Mutating a nanobody against ETS-domain lacking

The starting design was a 118-residue nanobody modelled against ETS-domain lacking, a protein from Nymphalidae.

Target sequence, possibly a single domain: MPTQARCDRVPPASCDTWGVDLRALQEDDLPLDPRRWSRLEAGRWVSVRGGRPERFPMNGKALCLMTMDMFRAREPEHGLNIYQDFRRRLGKALALQELLEKLSK

Starting design: QVKLEESGGGLVQAGGSLRLSCAASGRTSSIFVMGWFRQTPGKERELVAAIDVGDGDTHYADSVKGRFTISRDNAKSTVYLQMNSLKPEDTAVYYCAALDRRTLTIYWGPGTQVTVSS

Structure prediction before any mutation:
Amino acid sequence: MPTQARCDRVPPASCDTWGVDLRALQEDDLPLDPRRWSRLEAGRWVSVRGGRPERFPMNGKALCLMTMDMFRAREPEHGLNIYQDFRRRLGKALALQELLEKLSK
Amino acid sequence: QVKLEESGGGLVQAGGSLRLSCAASGRTSSIFVMGWFRQTPGKERELVAAIDVGDGDTHYADSVKGRFTISRDNAKSTVYLQMNSLKPEDTAVYYCAALDRRTLTIYWGPGTQVTVSS
Repeated sequence: MPTQARCDRVPPASCDTWGVDLRALQEDDLPLDPRRWSRLEAGRWVSVRGGRPERFPMNGKALCLMTMDMFRAREPEHGLNIYQDFRRRLGKALALQELLEKLSK
Repeated sequence: QVKLEESGGGLVQAGGSLRLSCAASGRTSSIFVMGWFRQTPGKERELVAAIDVGDGDTHYADSVKGRFTISRDNAKSTVYLQMNSLKPEDTAVYYCAALDRRTLTIYWGPGTQVTVSS
């Protein structure tokens, strides 16, 4: 039920009027669902995590198909952590999508 | 649990066209991204194109943009790669890949050889 959704208090942000405050779930300026990342957004994400964005000239959907070994080959020092962060974000987005689909039933 | 099988590879002259197919079988209902990679000996595997099975949004490598088109037939659980204006540097083994949302497992096909002669 939409009126029963809760927002989490986050300093300095406060609870919205209704529903889940998706802004409180975001860690940065990137879309919560990495499948929606543009190539530019994906490049910035790689750069912030110590990687070379030119080694990942891809949007978020293409990144979904990259294996751990492919990340490590492109970034030997940082690739594992970059891969793990992508997988964590993807898993979180998919879990949220399932929850919202259940609530709309 | 998902099996991918490529077809349509072969030998073609430069400037020619080929259409690759990748049929997914098994538990395909949770596949949400599919795509094509290619690899030449001694080089890392290169993403060529990807497609969101749900909304049809696509991505292309810069080297193939404007020449290659990825498309889907969800009823057949199949994606296609239409390869036009082929160049000798497109010569590679082409692999299909699919990502399953339930397990976050990437499935790979065995690959199909594309050879472009000058």

Computation, not measurement, supplied the structures and judged whether each mutation raised, lowered or preserved binding. Numbering is sequential along each chain, and residues are the binder's unless labelled as the target's.

Val33, Phe37, Leu99, Ile106 and Trp108 covered a hydrophobic patch formed by target Cys64, Leu65, Met66 and Met70. In CDR2, Asp52, Asp55 and Asp57 made salt bridges to target Lys61, while CDR3 reached helical target residues Arg87, Leu90 and Leu94. This design was the first baseline, meaning the best so far, from which each new design was made.

1. Glycine 35 to proline in CDR1 was paired with leucine 104 to valine in CDR3. Gly35 had grazed target Leu65; Leu104 had rested against target Arg87 and Leu90, its backbone hydrogen-bonded to that arginine. The design was predicted to associate far less readily than the baseline. No reliable pose emerged. Proline may have distorted the backbone, or valine lacked reach.

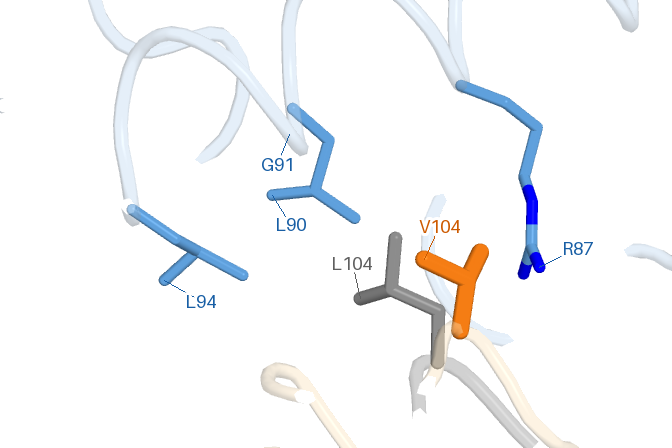
Leucine 104 (gray) to valine (orange), overlaid on the earlier pose, with target Arg87, Leu90 and Leu94 (blue). Dashes in these pictures mark polar contacts in a single prediction; only those that persist from model to model count as bonds in the text.

2. Glycine 35 to glutamine changed only the residue bordering target Leu65. Against the baseline, predicted binding was far inferior. The binder could not be placed confidently, perhaps because this position had little room for a side chain.

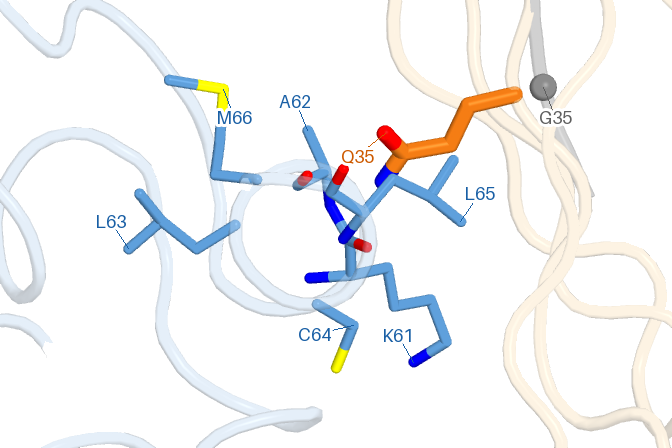
Glycine 35 to glutamine, overlaid on the earlier pose near target Lys61 through Met66.

3. Alanine 50 to tryptophan enlarged a CDR2 residue touching target Ala62. With this mutation, computed binding fell sharply. There was no dependable pose; an indole ring probably could not fit where a methyl group had sat.

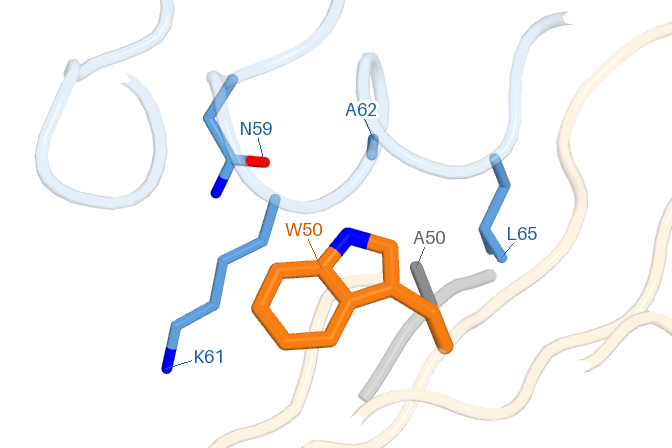
Alanine 50 to tryptophan, with target Lys61, Ala62 and Leu65.

4. Threonine 58 to leucine altered a CDR2 residue that only brushed target Asn59. The prediction placed it below the baseline. Leucine made the same marginal contact, so the contacts did not explain the loss.

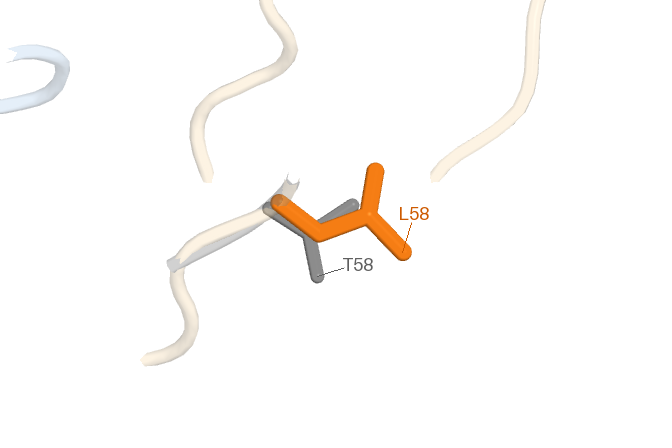
Threonine 58 to leucine, with no target residue near enough to draw.

5. Aspartate 55 to glutamate lengthened a side chain salt-bridged to target Lys61. It greatly destabilized the modelled complex, leaving no trustworthy pose. Since the charge was preserved, side-chain length or loop geometry probably mattered here.

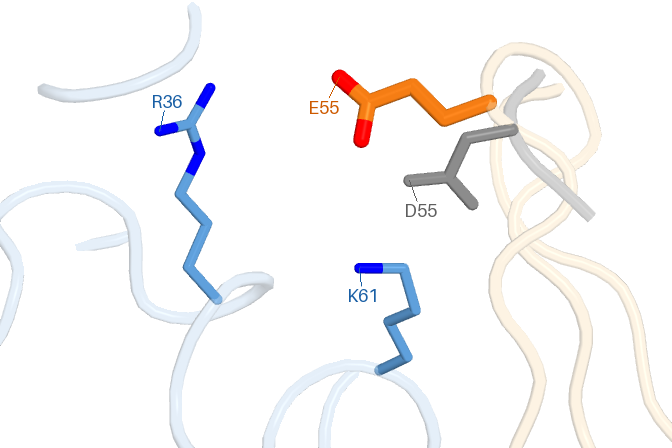
Aspartate 55 to glutamate, with target Arg36 and Lys61.

6. Histidine 59 to leucine accompanied leucine 104 to tryptophan. His59, in CDR2, had lain against target Met58, Asn59 and Ala62, and Leu104 against target Arg87 and Leu90. The design was expected to associate much less readily than the baseline. Its placement was uncertain, and either lost polarity or added bulk could have been responsible.

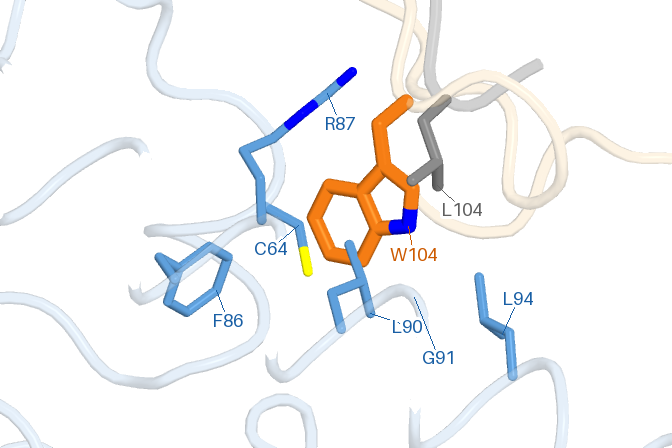
Leucine 104 to tryptophan, overlaid on the earlier pose near target Phe86, Arg87 and Leu90.

7. Aspartate 52 to lysine came with threonine 58 to aspartate. Asp52 had formed a salt bridge with target Lys61, while Thr58 skimmed target Asn59. Predicted binding was far inferior to the baseline's. No pose was convincing. Repulsion between the lysines was a plausible cause, although neither mutation was tested alone.

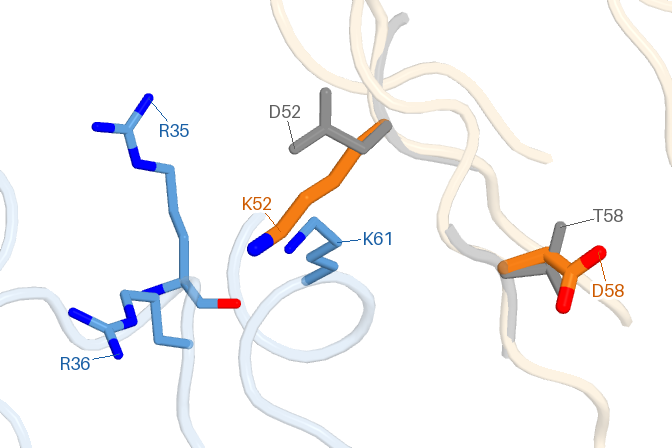
Aspartate 52 to lysine and threonine 58 to aspartate, overlaid on the earlier pose near target Arg35, Arg36 and Lys61.

8. Leucine 104 to isoleucine reshaped the side chain lying against target Arg87 and Leu90. Computed binding dropped steeply, and no reliable pose remained. Because these residues are isomers, the result suggested that branching next to the backbone, also present in valine, suited this site poorly.

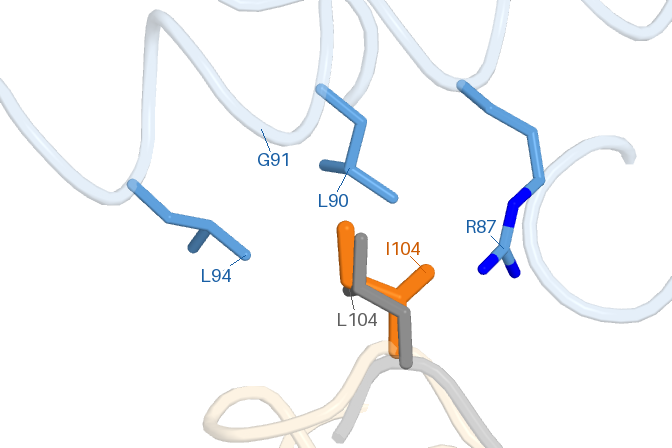
Leucine 104 to isoleucine, with target Arg87, Leu90 and Leu94.

9. Valine 33 to isoleucine in CDR1 was combined with leucine 99 to phenylalanine in CDR3. The old residues had touched target Leu65 and Cys64, respectively. The prediction put this design far above the baseline, and both mutations were carried forward. Ile33 contacted target Lys61, Cys64 and Leu65, and Phe99 spanned target Cys64 and Leu90. Elsewhere, Ile106 gained target Met66, Phe32 lost target Leu90, and Arg101 approached the like-charged target Arg35. The larger hydrophobic residues probably filled the interface better, though their contributions could not be separated.

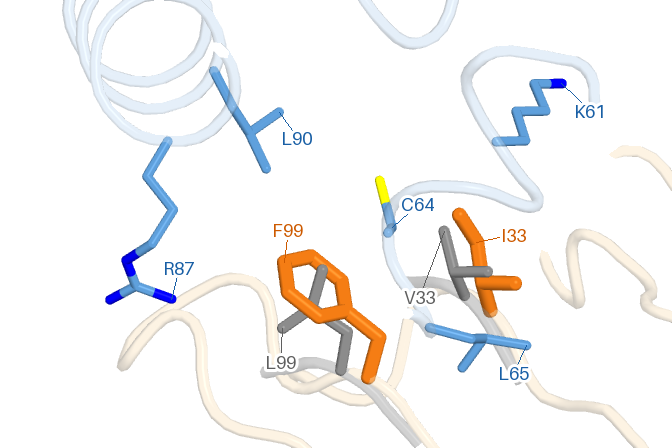
Valine 33 to isoleucine and leucine 99 to phenylalanine, with target Lys61, Cys64, Leu65 and Leu90.

10. Aspartate 57 to glutamate extended another salt-bridge partner of target Lys61. Predicted stability was essentially unchanged, and the baseline stayed. Glu57 kept the bridge and leaned against the lysine, suggesting more tolerance for length here than at position 55.

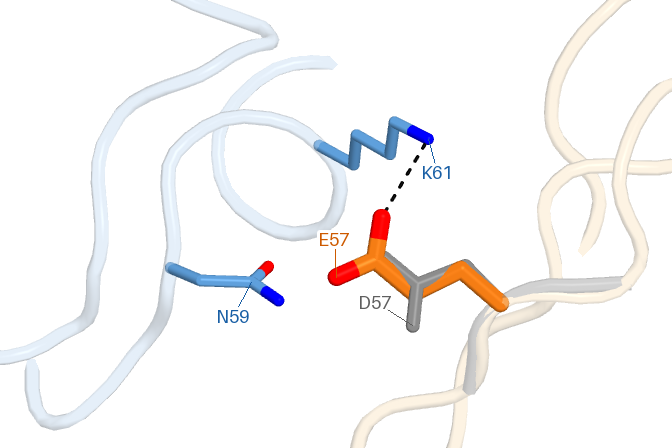
Aspartate 57 to glutamate, with target Asn59 and Lys61.

11. Aspartate 55 to leucine replaced an acid paired with target Lys61. The design was predicted to associate far less readily than the baseline. It had no dependable pose, plausibly because leucine offered the lysine neither charge nor side-chain hydrogen bonds.

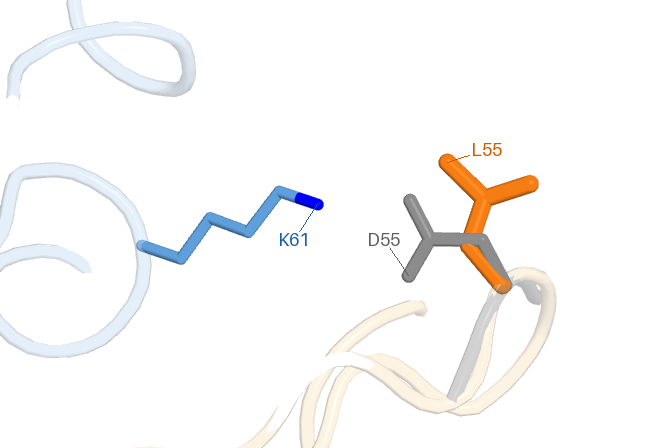
Aspartate 55 to leucine, overlaid on the earlier pose near target Lys61.

12. Isoleucine 33 to leucine was joined by leucine 104 to phenylalanine. Ile33 had touched target Lys61, Cys64 and Leu65, and Leu104 target Arg87 and Leu90. Set against the baseline, computed binding was much weaker. The pose was unresolved; both residues remained hydrophobic, so shape at either site was the likelier problem.

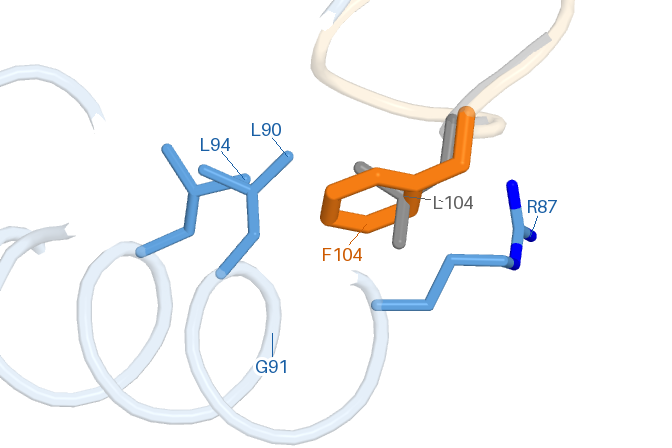
Leucine 104 to phenylalanine, overlaid on the earlier pose near target Arg87, Leu90 and Leu94.

13. Phenylalanine 99 to isoleucine was also paired with leucine 104 to phenylalanine. Phe99 had contacted target Cys64, Leu104 target Arg87, and both target Leu90. With these mutations, predicted binding went down. Ile99 traded target Leu90 for target Leu65. Phe104 additionally reached target Gly91 and Leu94 but lost the backbone hydrogen bond, and Asp57 lost its salt bridge. The wider packing apparently did not repay these losses.

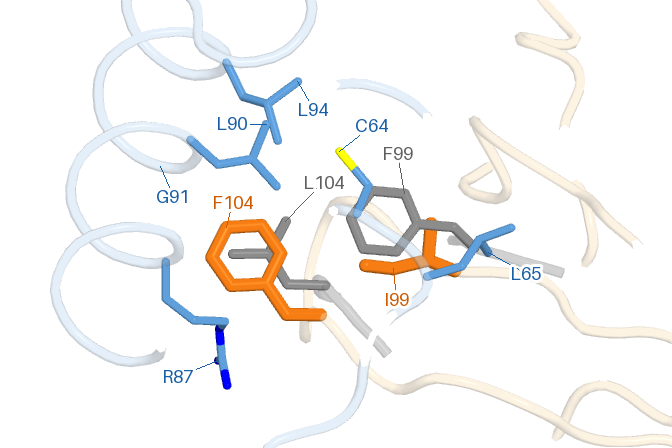
Phenylalanine 99 to isoleucine and leucine 104 to phenylalanine, with target Cys64, Leu65, Arg87 and Leu90.

14. Threonine 58 to leucine returned alongside isoleucine 106 to leucine in CDR3. Thr58 had no consistent contact, whereas Ile106 lay across target Leu65, Met66 and Thr67. The calculation placed the design far below the baseline. Leu106 retained only target Leu65, and Ala50 lost target Ala62. Reduced packing may have contributed, but Leu58 had already been unfavorable alone.

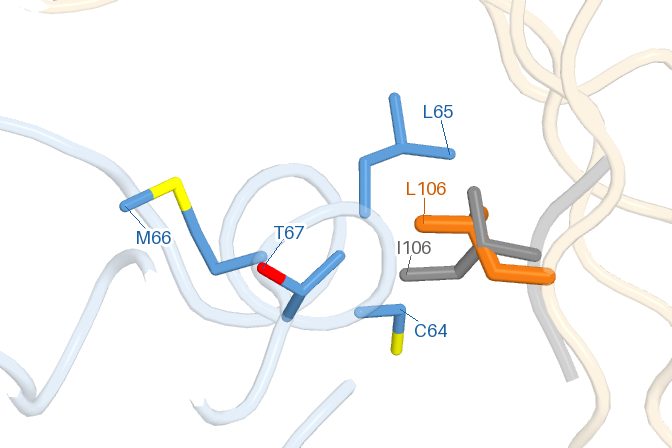
Isoleucine 106 to leucine, with target Cys64 through Thr67.

15. Aspartate 57 to tyrosine put an aromatic ring in place of an acid bridging to target Lys61. It strongly destabilized the modelled complex, and no credible pose was found. Given that glutamate was tolerated, lost charge or ring bulk was the likely cause.

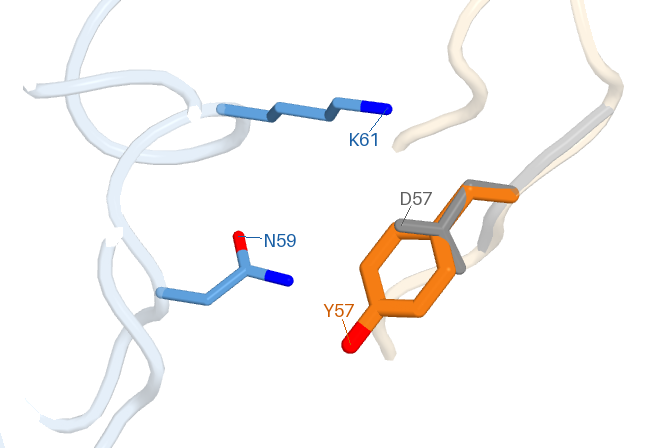
Aspartate 57 to tyrosine, overlaid on the earlier pose near target Asn59 and Lys61.

16. Isoleucine 33 to serine changed the residue nestled against target Lys61, Cys64 and Leu65. The design was expected to associate far less readily than the baseline. Its position was uncertain; small, polar serine presumably could not cover the hydrophobic patch.

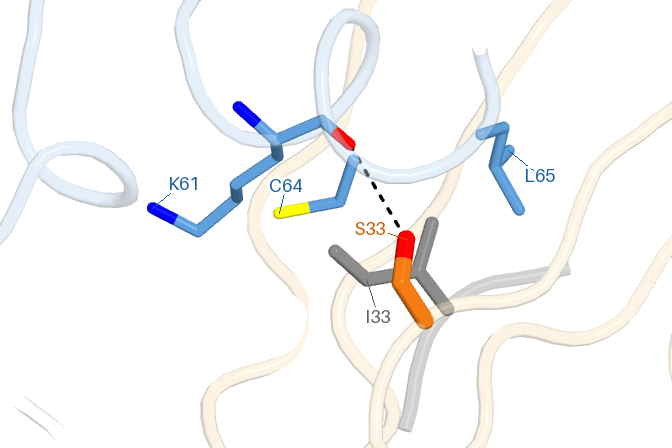
Isoleucine 33 to serine, with target Lys61, Cys64 and Leu65.

17. Phenylalanine 32 to leucine altered a CDR1 residue resting on target Arg35. Predicted binding was superior, and this design became the baseline. Leu32 kept that contact, Asp57 settled against target Lys61, and Arg101 no longer sat close to target Arg35. The benefit may have come indirectly, through reduced repulsion.

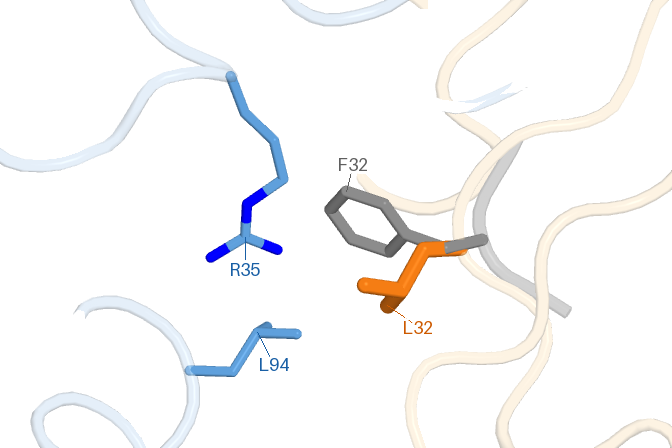
Phenylalanine 32 to leucine, with target Arg35 and Leu94.

18. Arginine 101 to serine shortened a CDR3 residue touching target Leu94. Computed binding stayed about flat, and the mutation was not kept. Ser101 still touched that leucine, although Asp57 lost its packing against target Lys61. Arginine's length and charge seemed dispensable here.

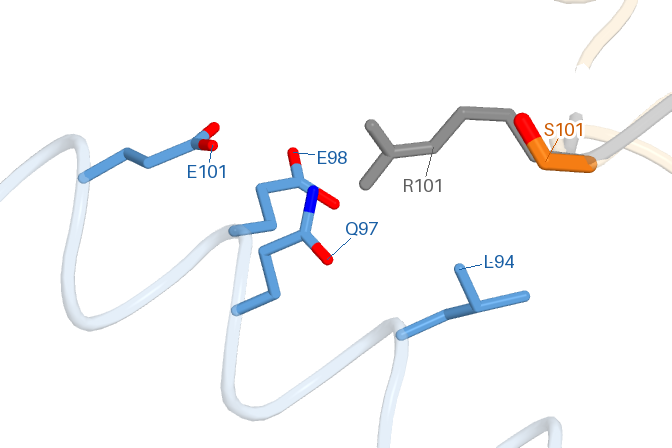
Arginine 101 to serine, with target Leu94, Gln97 and Glu98.

19. Isoleucine 106 to threonine introduced a hydroxyl into the side chain covering target Leu65, Met66 and Thr67. The prediction placed it above the baseline, and it was kept. Thr106 still touched target Leu65 and hydrogen-bonded to the backbone of target Cys64 and Leu65. These bonds probably outweighed the lost packing, which included Arg45 against target Met70 and Asp57 against target Lys61.

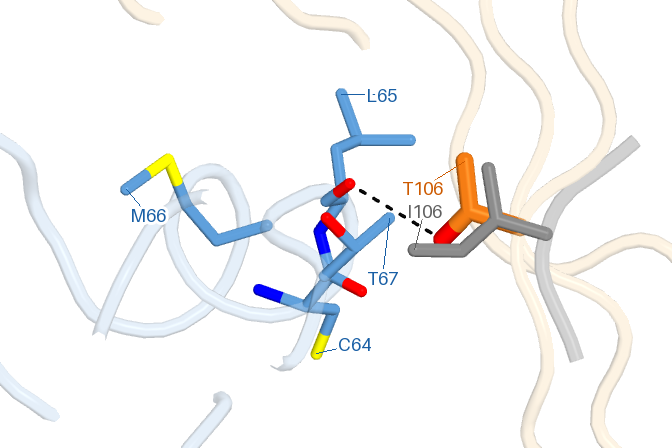
Isoleucine 106 to threonine, with target Cys64 through Thr67.

Design 19 was the best overall, with a confidently modelled interface and predicted binding far better than the starting design's. It carried phenylalanine 32 to leucine, valine 33 to isoleucine, leucine 99 to phenylalanine and isoleucine 106 to threonine.

Final design: QVKLEESGGGLVQAGGSLRLSCAASGRTSSILIMGWFRQTPGKERELVAAIDVGDGDTHYADSVKGRFTISRDNAKSTVYLQMNSLKPEDTAVYYCAAFDRRTLTTYWGPGTQVTVSS

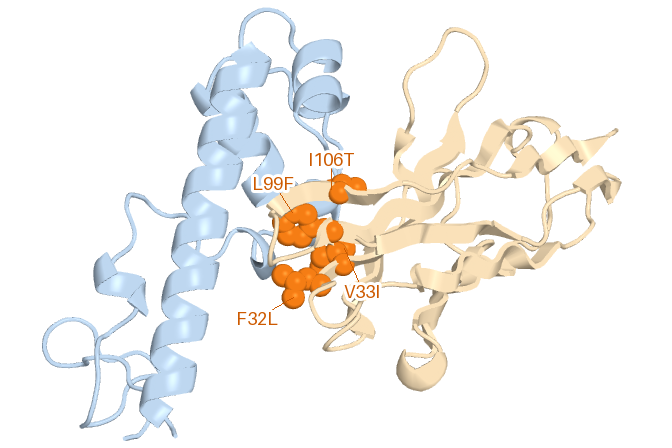
The final complex, with the target pale blue, the binder pale orange and the mutated side chains as orange spheres.

The predictions favored well-fitted hydrophobic side chains over target Cys64, Leu65 and Leu90, supplied by Ile33 and Phe99 together, with Thr106 hydrogen-bonding to the neighboring target backbone. They also favored acids around target Lys61: aspartate at binder positions 52 and 55, and either aspartate or glutamate at 57. Leucine was preferred at 104, where the backbone bonded to target Arg87, and at 32, although Leu32 was not among the final contacts. Position 101 accepted serine. Framework residues Phe37, Leu47 and Trp108 added hydrophobic contacts but were never varied.

The predictions argued against replacing Gly35 or Ala50 with large residues, removing the acids near target Lys61, or placing serine at binder position 33 or leucine at 58. Even conservative mutations, such as aspartate 55 to glutamate and leucine 104 to isoleucine, carried large predicted penalties, so this target appeared to demand matching shape as well as matching chemistry.